Mutational analysis of a minibinder designed against a transposon-like protein

The target was a transposon-like protein from Enhygromyxa salina, possibly a single domain of it.

Target sequence: MADVAAHLVDEVFPEVPVRQWVCSLPWRLRYAMGYDRKLCADVLDAFIVSLRRSLRCRAKAKLGLRSVEDALFGALTFIQRADSSLRLNVHFHCLVLDGVYVRDDEGELRFHSLGAPTREEVTEVARWTHERLGRVLERHGCQRR

Starting binder sequence: MDFEEILKKIFKKYFLKIYKKLSKSGSGFNFTIKQYESKSGTRFLELKLKNDDGEEETFRFYF

Predicted starting complex, target first:
Amino acid sequence: MADVAAHLVDEVFPEVPVRQWVCSLPWRLRYAMGYDRKLCADVLDAFIVSLRRSLRCRAKAKLGLRSVEDALFGALTFIQRADSSLRLNVHFHCLVLDGVYVRDDEGELRFHSLGAPTREEVTEVARWTHERLGRVLERHGCQRR
Amino acid sequence: MDFEEILKKIFKKYFLKIYKKLSKSGSGFNFTIKQYESKSGTRFLELKLKNDDGEEETFRFYF
Repeated sequence: MADVAAHLVDEVFPEVPVRQWVCSLPWRLRYAMGYDRKLCADVLDAFIVSLRRSLRCRAKAKLGLRSVEDALFGALTFIQRADSSLRLNVHFHCLVLDGVYVRDDEGELRFHSLGAPTREEVTEVARWTHERLGRVLERHGCQRR
Repeated sequence: MDFEEILKKIFKKYFLKIYKKLSKSGSGFNFTIKQYESKSGTRFLELKLKNDDGEEETFRFYF
């Protein structure tokens, strides 16, 4: 049994800091995502890519990395849907490592905590997400208004 | 230990919370696991869990 539930029973592992991120989306988009699973997936991807960019950039600066790609991002998200014939309201709950993993000189993965994002860093994630959403909505034929 | 295994262990308690929520009725439990790479290059494992009452939860491990 290789599923996640079976795997989680077998080992004790040190906890690392995890931070919840909430992506606030306009009601029209949340409604549309209830009826279009491909749109929902692409919207979530836009948010995750923006989060990953932020954490990797912060890690590169703090740790002096050569490339953002040396910083390994991890997150668990779940998509909460309300099954209703009249009112679907899709929300994303993202649990994000509050840091990155980087390989040391011996090839071992080590966690580096980044701490709470600043208000400016949160605003930047929202801005990047919004920019990416513009392209996502255009691909899906959604009106920008 | 590879990075995917580390992530699964870190997030196990959150997965168990979702699992307990969906199994509360004593109903059967269906799930699927797929690995994806999006057009933007985002890699993830997607797990969908659905009970016999039609309640459904989707979650993704990003790495």

All structures and effects on binding described here were computed, and none was measured experimentally.

The first variant combined I18L, Y62W and F63Y and scored about level with the starting design. The starting design could not be placed reliably on the target, so there were no earlier contacts to compare. In the variant, W62 on the binder's third strand lay against target L44, I48, A75 and T77, with a backbone hydrogen bond to A75 and a further hydrogen bond to T77. Binder L18 found no stable partner, and Y63 only grazed target R52 and F73. The starting design remained the running best.

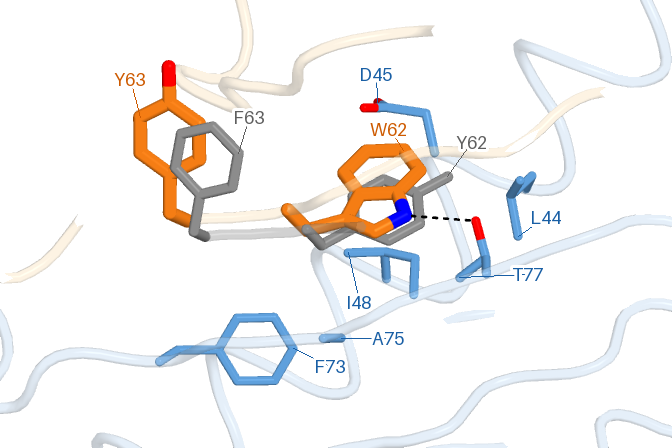
Y62W and F63Y near target L44, I48, F73, A75 and T77, with old side chains in gray, new ones in orange and target residues in blue. The close-ups each come from a single predicted structure, whose polar contacts are dashed; the text counts only contacts that most of the models share.

T42I together with Y62W was predicted to boost binding. W62 made the same contacts as in the previous variant, while I42, on the binder's second strand, rested on target I48, V49 and R52. Replacing the threonine hydroxyl with hydrocarbon plausibly suited this largely nonpolar helical surface, and the broad indole could cover the adjoining patch. Neither mutation was tested alone, so their shares were unknown. Both were carried forward in the new running best.

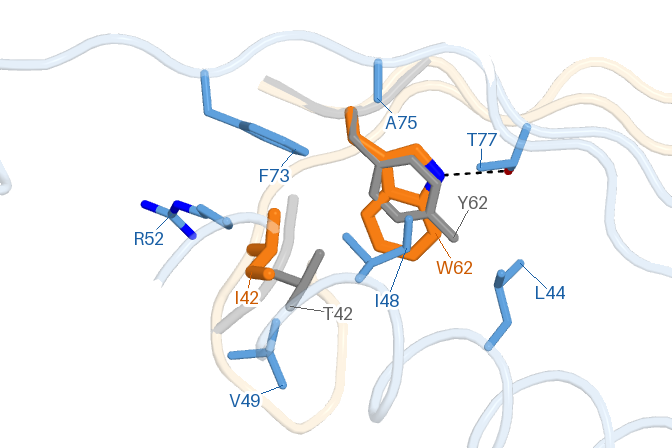
Y62W and T42I with target L44, I48, V49, R52, A75 and T77.

With I10L and I42V, computed binding hardly moved. L10, in the binder's helix, touched target V16, L97 and Y101 just as isoleucine had, and the shorter V42 kept V49 and R52 but no longer reached I48. Elsewhere, gains such as a hydrogen bond from binder S40 to target R132 accompanied losses such as the contact of binder L7 with target L97. Both positions appeared to tolerate a similar aliphatic side chain, but neither mutation was kept.

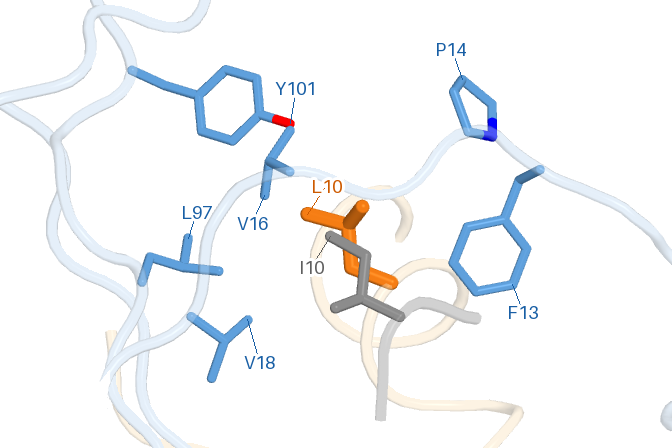
I10L with target V16, V18, L97 and Y101.

The variant carrying F3W and K9Y scored far below the running best. Binder F3, near the start of the helix, had nestled among target L72, F73, Y101 and L109, whereas K9 had merely brushed target F13. After the change, the model gave no dependable binding position. The larger indole may have fitted poorly where the phenyl ring had sat, although K9Y could also have contributed.

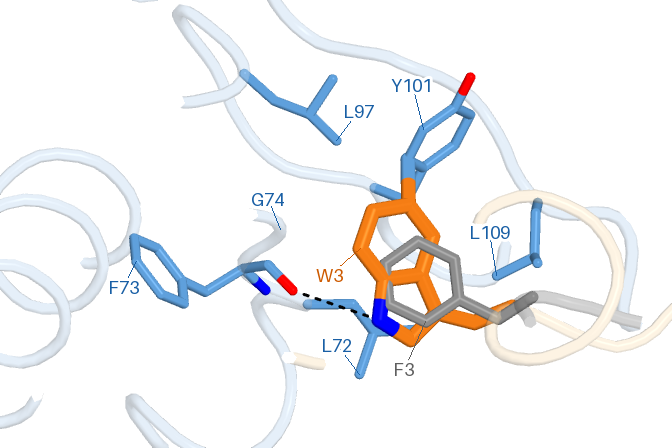
F3W with target L72, F73, Y101 and L109.

F11L with F63V was expected to hurt binding severely. Binder F11 had projected from the helix onto target V18, A75, L76, L95 and L97, while the terminal F63 had only skimmed R52 and F73. The variant's placement was uncertain. Leucine is hydrophobic but lacks the reach and flat face of phenylalanine, so poorer coverage of this patch was the likelier cause, though the two mutations were not separated.

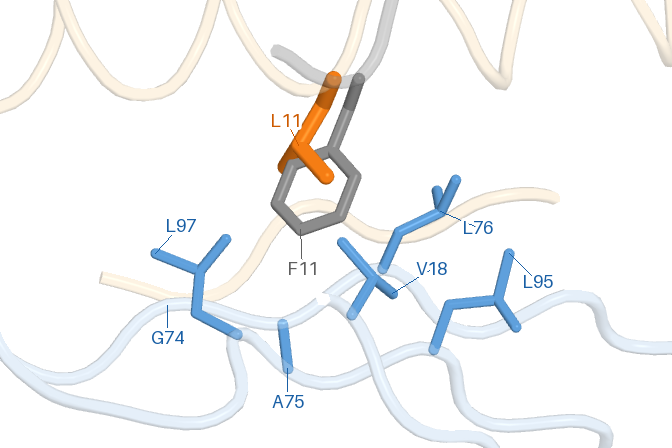
F11L with target V18, A75, L76, L95 and L97.

E57D and F63M left predicted binding essentially unchanged. On the binder's third strand, E57 had been at the fringe of target I79 and Q80, and D57 lay against F78 instead. M63 stayed as loosely associated with target R52 and F73 as phenylalanine had been, suggesting that an aromatic ring was dispensable there. The mutations were not retained.

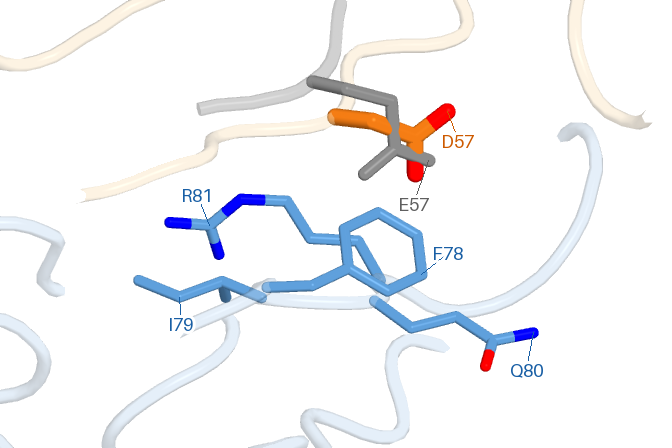
E57D with target F78, I79 and Q80.

On the single mutation L7Q, computed binding went down sharply. L7 in the binder's helix had packed against target G74 and L97, and with glutamine no well-defined complex was obtained. Because glycine has no side chain, a nonpolar neighbor can settle close to the target backbone at G74. A polar amide there would probably give up hydration without finding compensating hydrogen bonds.

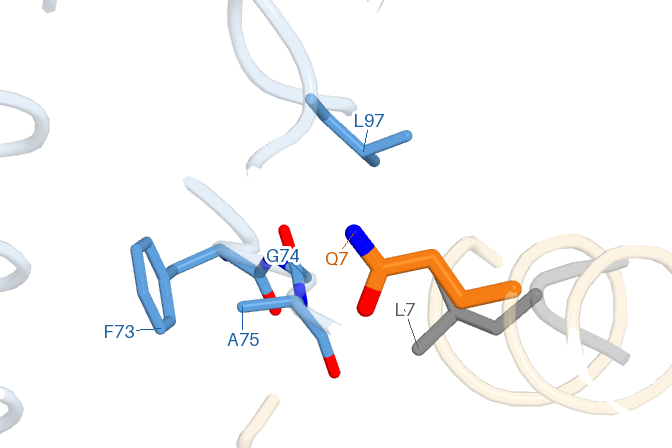
L7Q, laid onto the earlier design's pose, with target F73, G74, A75 and L97.

F61G and F63T were together predicted to diminish binding. Binder F61 had leaned on target L76, F63 had been peripheral, and the variant could not be docked with certainty. Glycine removes the whole side chain and is a poor strand former, so it may have loosened the strand that paired with the target through binder R60 and W62. An effect of F63T could not be excluded.

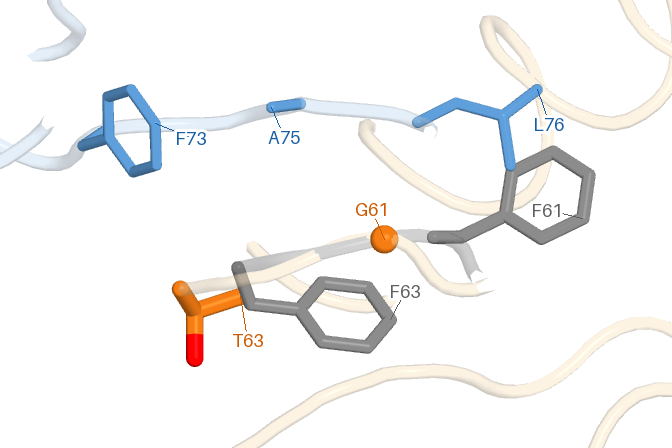
F61G and F63T with target F73, A75 and L76.

The helix mutations Y14F and I18V scored on a par with the running best. Binder Y14 had contacted target L95, and F14 reached L76 and F78 as well. The shorter V18, meanwhile, lost the contact that I18 had made with target F78. These effects may have offset each other, and the tyrosine hydroxyl seemed unnecessary. Neither mutation was carried forward.

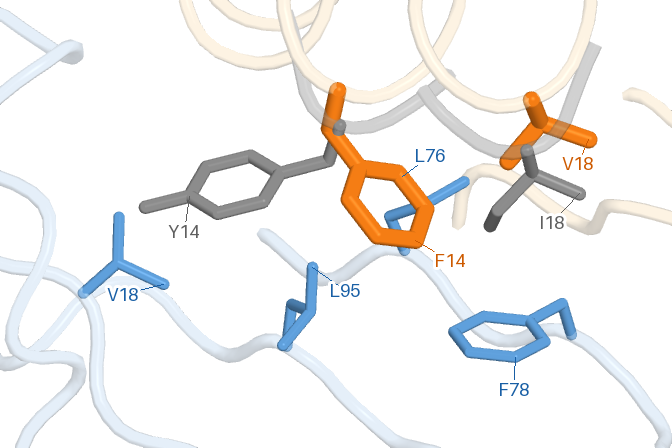
Y14F and I18V with target V18, L76, F78 and L95.

Computed binding went up with R60K alone. Before and after, this residue on the binder's third strand formed a backbone hydrogen bond with target T77, and it remained positively charged. Some contacts elsewhere disappeared, including a salt bridge from binder K13 to target E15 and a backbone hydrogen bond from binder T58 to target I79. The contacts therefore did not explain the gain. The variant became the running best, now carrying T42I, R60K and Y62W.

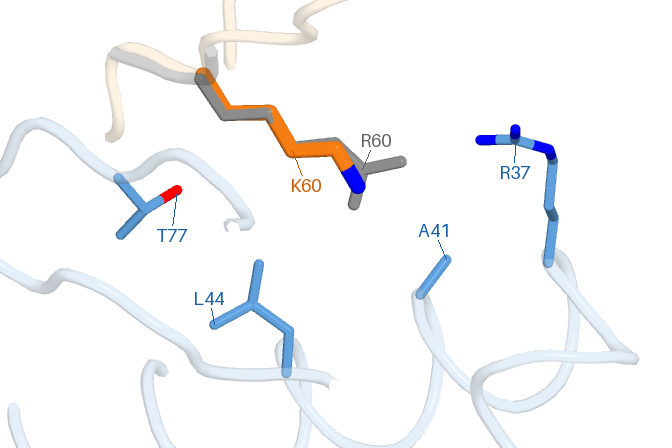
R60K with target R37, A41, L44 and T77.

Y14L, also tested alone, scored below the new running best. In that design, binder Y14 had spanned target L76, F78 and L95. Leucine kept L76 and L95 and picked up V12, but lost F78, and binder F11 also parted from target V18. Since phenylalanine had been tolerated at position 14, the result suggested that an aromatic ring filled this site better than a smaller branched chain. Tyrosine was retained.

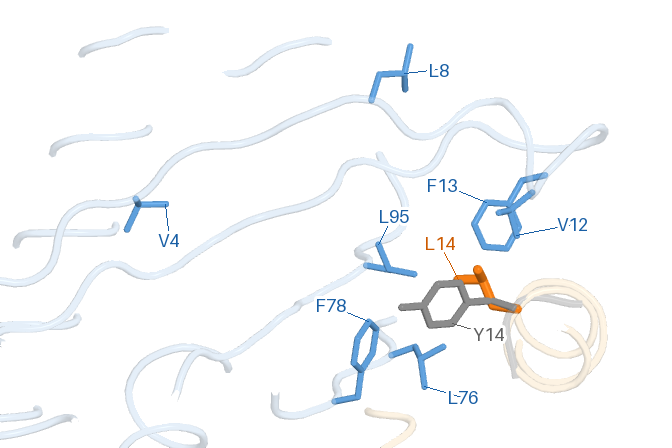
Y14L with target V12, L76, F78 and L95.

The combination of F3T, Y14I and I42E was predicted to diminish binding greatly. It altered three hydrophobic contact points at once: binder F3 against target L72, F73, Y101 and L109, binder Y14 against L76, F78 and L95, and binder I42 against I48, V49 and R52. No reliable arrangement of the complex remained. The loss of two rings and a carboxylate placed on a mostly nonpolar surface were all plausible causes, even with target R52 nearby as a potential salt-bridge partner.

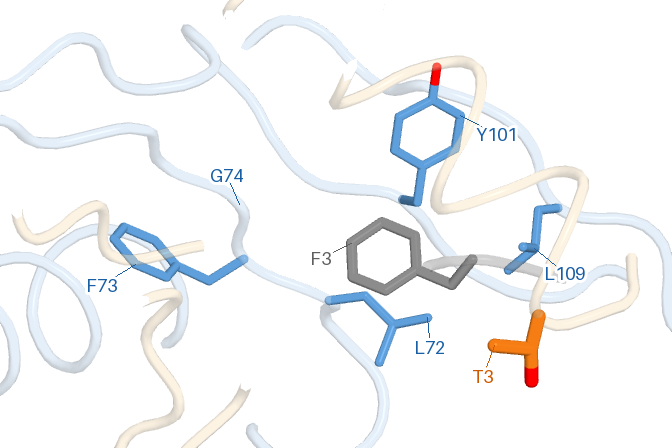
F3T, laid onto the earlier design's pose, with target L72, F73, Y101 and L109.

For F3M with K48T, computed binding dropped steeply. Binder K48, on the second strand, had made no lasting contact with the target, whereas F3 had occupied the site lined by target L72, F73, Y101 and L109. The variant's position on the target was unresolved. Flexible methionine may have been a poor substitute for a rigid ring among aromatic neighbors. With the tryptophan and threonine results, this pointed to a preference for phenylalanine, although position 3 was never changed alone.

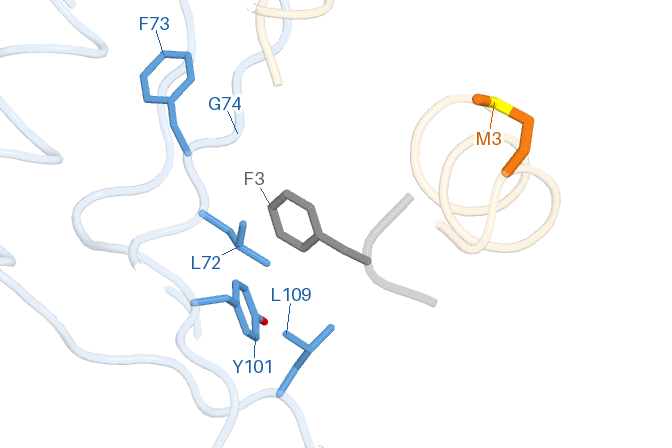
F3M, laid onto the earlier design's pose, with target L72, F73, Y101 and L109.

I6K paired with F61I was expected to help binding. In the binder's helix, K6 preserved the contacts of I6 with target Y101 and L109, as lysine can by laying its methylene groups on a surface while its charge stays in water. I61 only brushed target A75 and L76, where F61 had packed on L76, and binder F11 lost target V18. These contacts offered no clear reason for the gain, but they indicated that position 61 needed no ring; unlike glycine, isoleucine favors strands. Both mutations joined the running best.

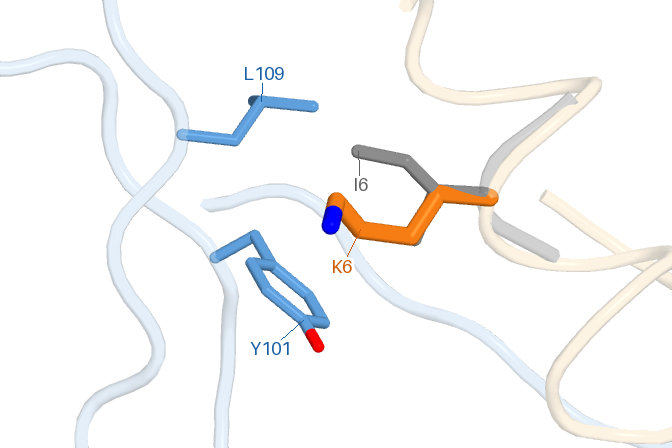
I6K with target Y101 and L109.

A variant with I10K, N30K and F59Y scored well below the running best, by a large margin. Binder I10 had sat against target V16, L97 and Y101, and K10 held none of these contacts. On the third strand, Y59 kept target F78 but lost the L76 contact made by F59, and binder F11 lost target G74. Binder position 30 had no consistent target partner with either side chain. A charge at the hydrophobic site of position 10, which had accepted leucine, was a likely cause, though it was not isolated.

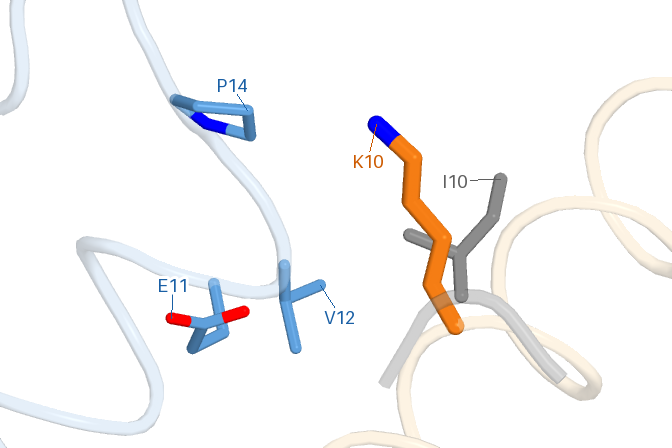
I10K, with the old binder laid onto the new pose, near target E11, V12 and P14.

E4Q, G26Y and K39S together scored above the running best. Binder positions 4, in the helix, and 26, in a loop, stayed without stable target contacts. In the loop between the first two strands, K39 had simply rested against target D42, whereas S39 formed a hydrogen bond with it. A short hydroxyl side chain may have met this carboxylate better than a long, mobile lysine, but indirect effects of the other mutations remained possible. All three were kept.

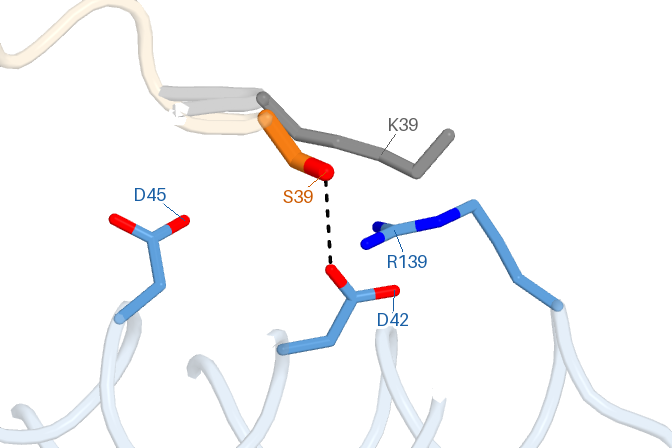
K39S with target D42, D45 and R139.

This last variant was the best overall, with a confidently modelled interface and predicted binding far above that of the starting design. It carried E4Q, I6K, G26Y, K39S, T42I, R60K, F61I and Y62W.

Final binder sequence: MDFQEKLKKIFKKYFLKIYKKLSKSYSGFNFTIKQYESSSGIRFLELKLKNDDGEEETFKIWF

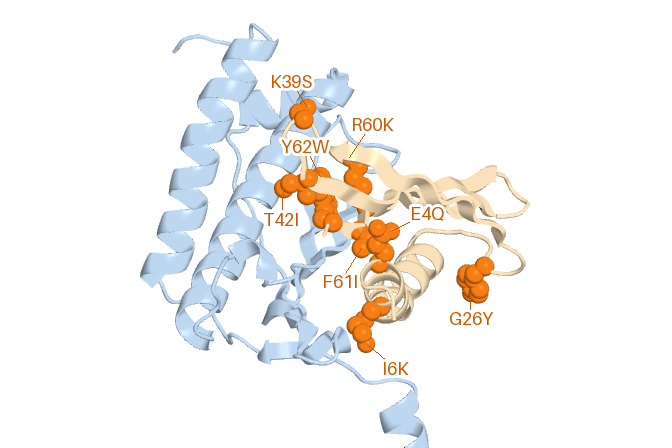
The whole final complex, with the target in pale blue, the binder in pale orange and side chains that differ from the start as orange spheres.

Overall, the predictions favored a binder that covered the target's hydrophobic surface with a helix and paired a strand with target A75 and T77. On the helix, they favored phenylalanine at position 3 against target L72, F73, Y101 and L109, leucine at 7 over G74, an aliphatic residue at 10 near V16 and Y101, phenylalanine at 11 on G74 to L76 and L97, and an aromatic ring at 14 near L95. Binder F15, I18, L22 and F59 completed the cover of target L76 and F78.

On the strands, the favored residues were lysine at 60, tryptophan at 62 against target L44 and I48, and isoleucine or valine at 42 against V49 and R52. Serines at binder positions 38 to 40 supplied hydrogen bonds to target D42 and D45. The predictions argued most directly against a polar residue at 7 and against leucine in place of the ring at 14. On the weaker evidence of combined mutations, they also disfavored replacing F3 or F11, placing a charge at 10 or 42, and introducing glycine at 61.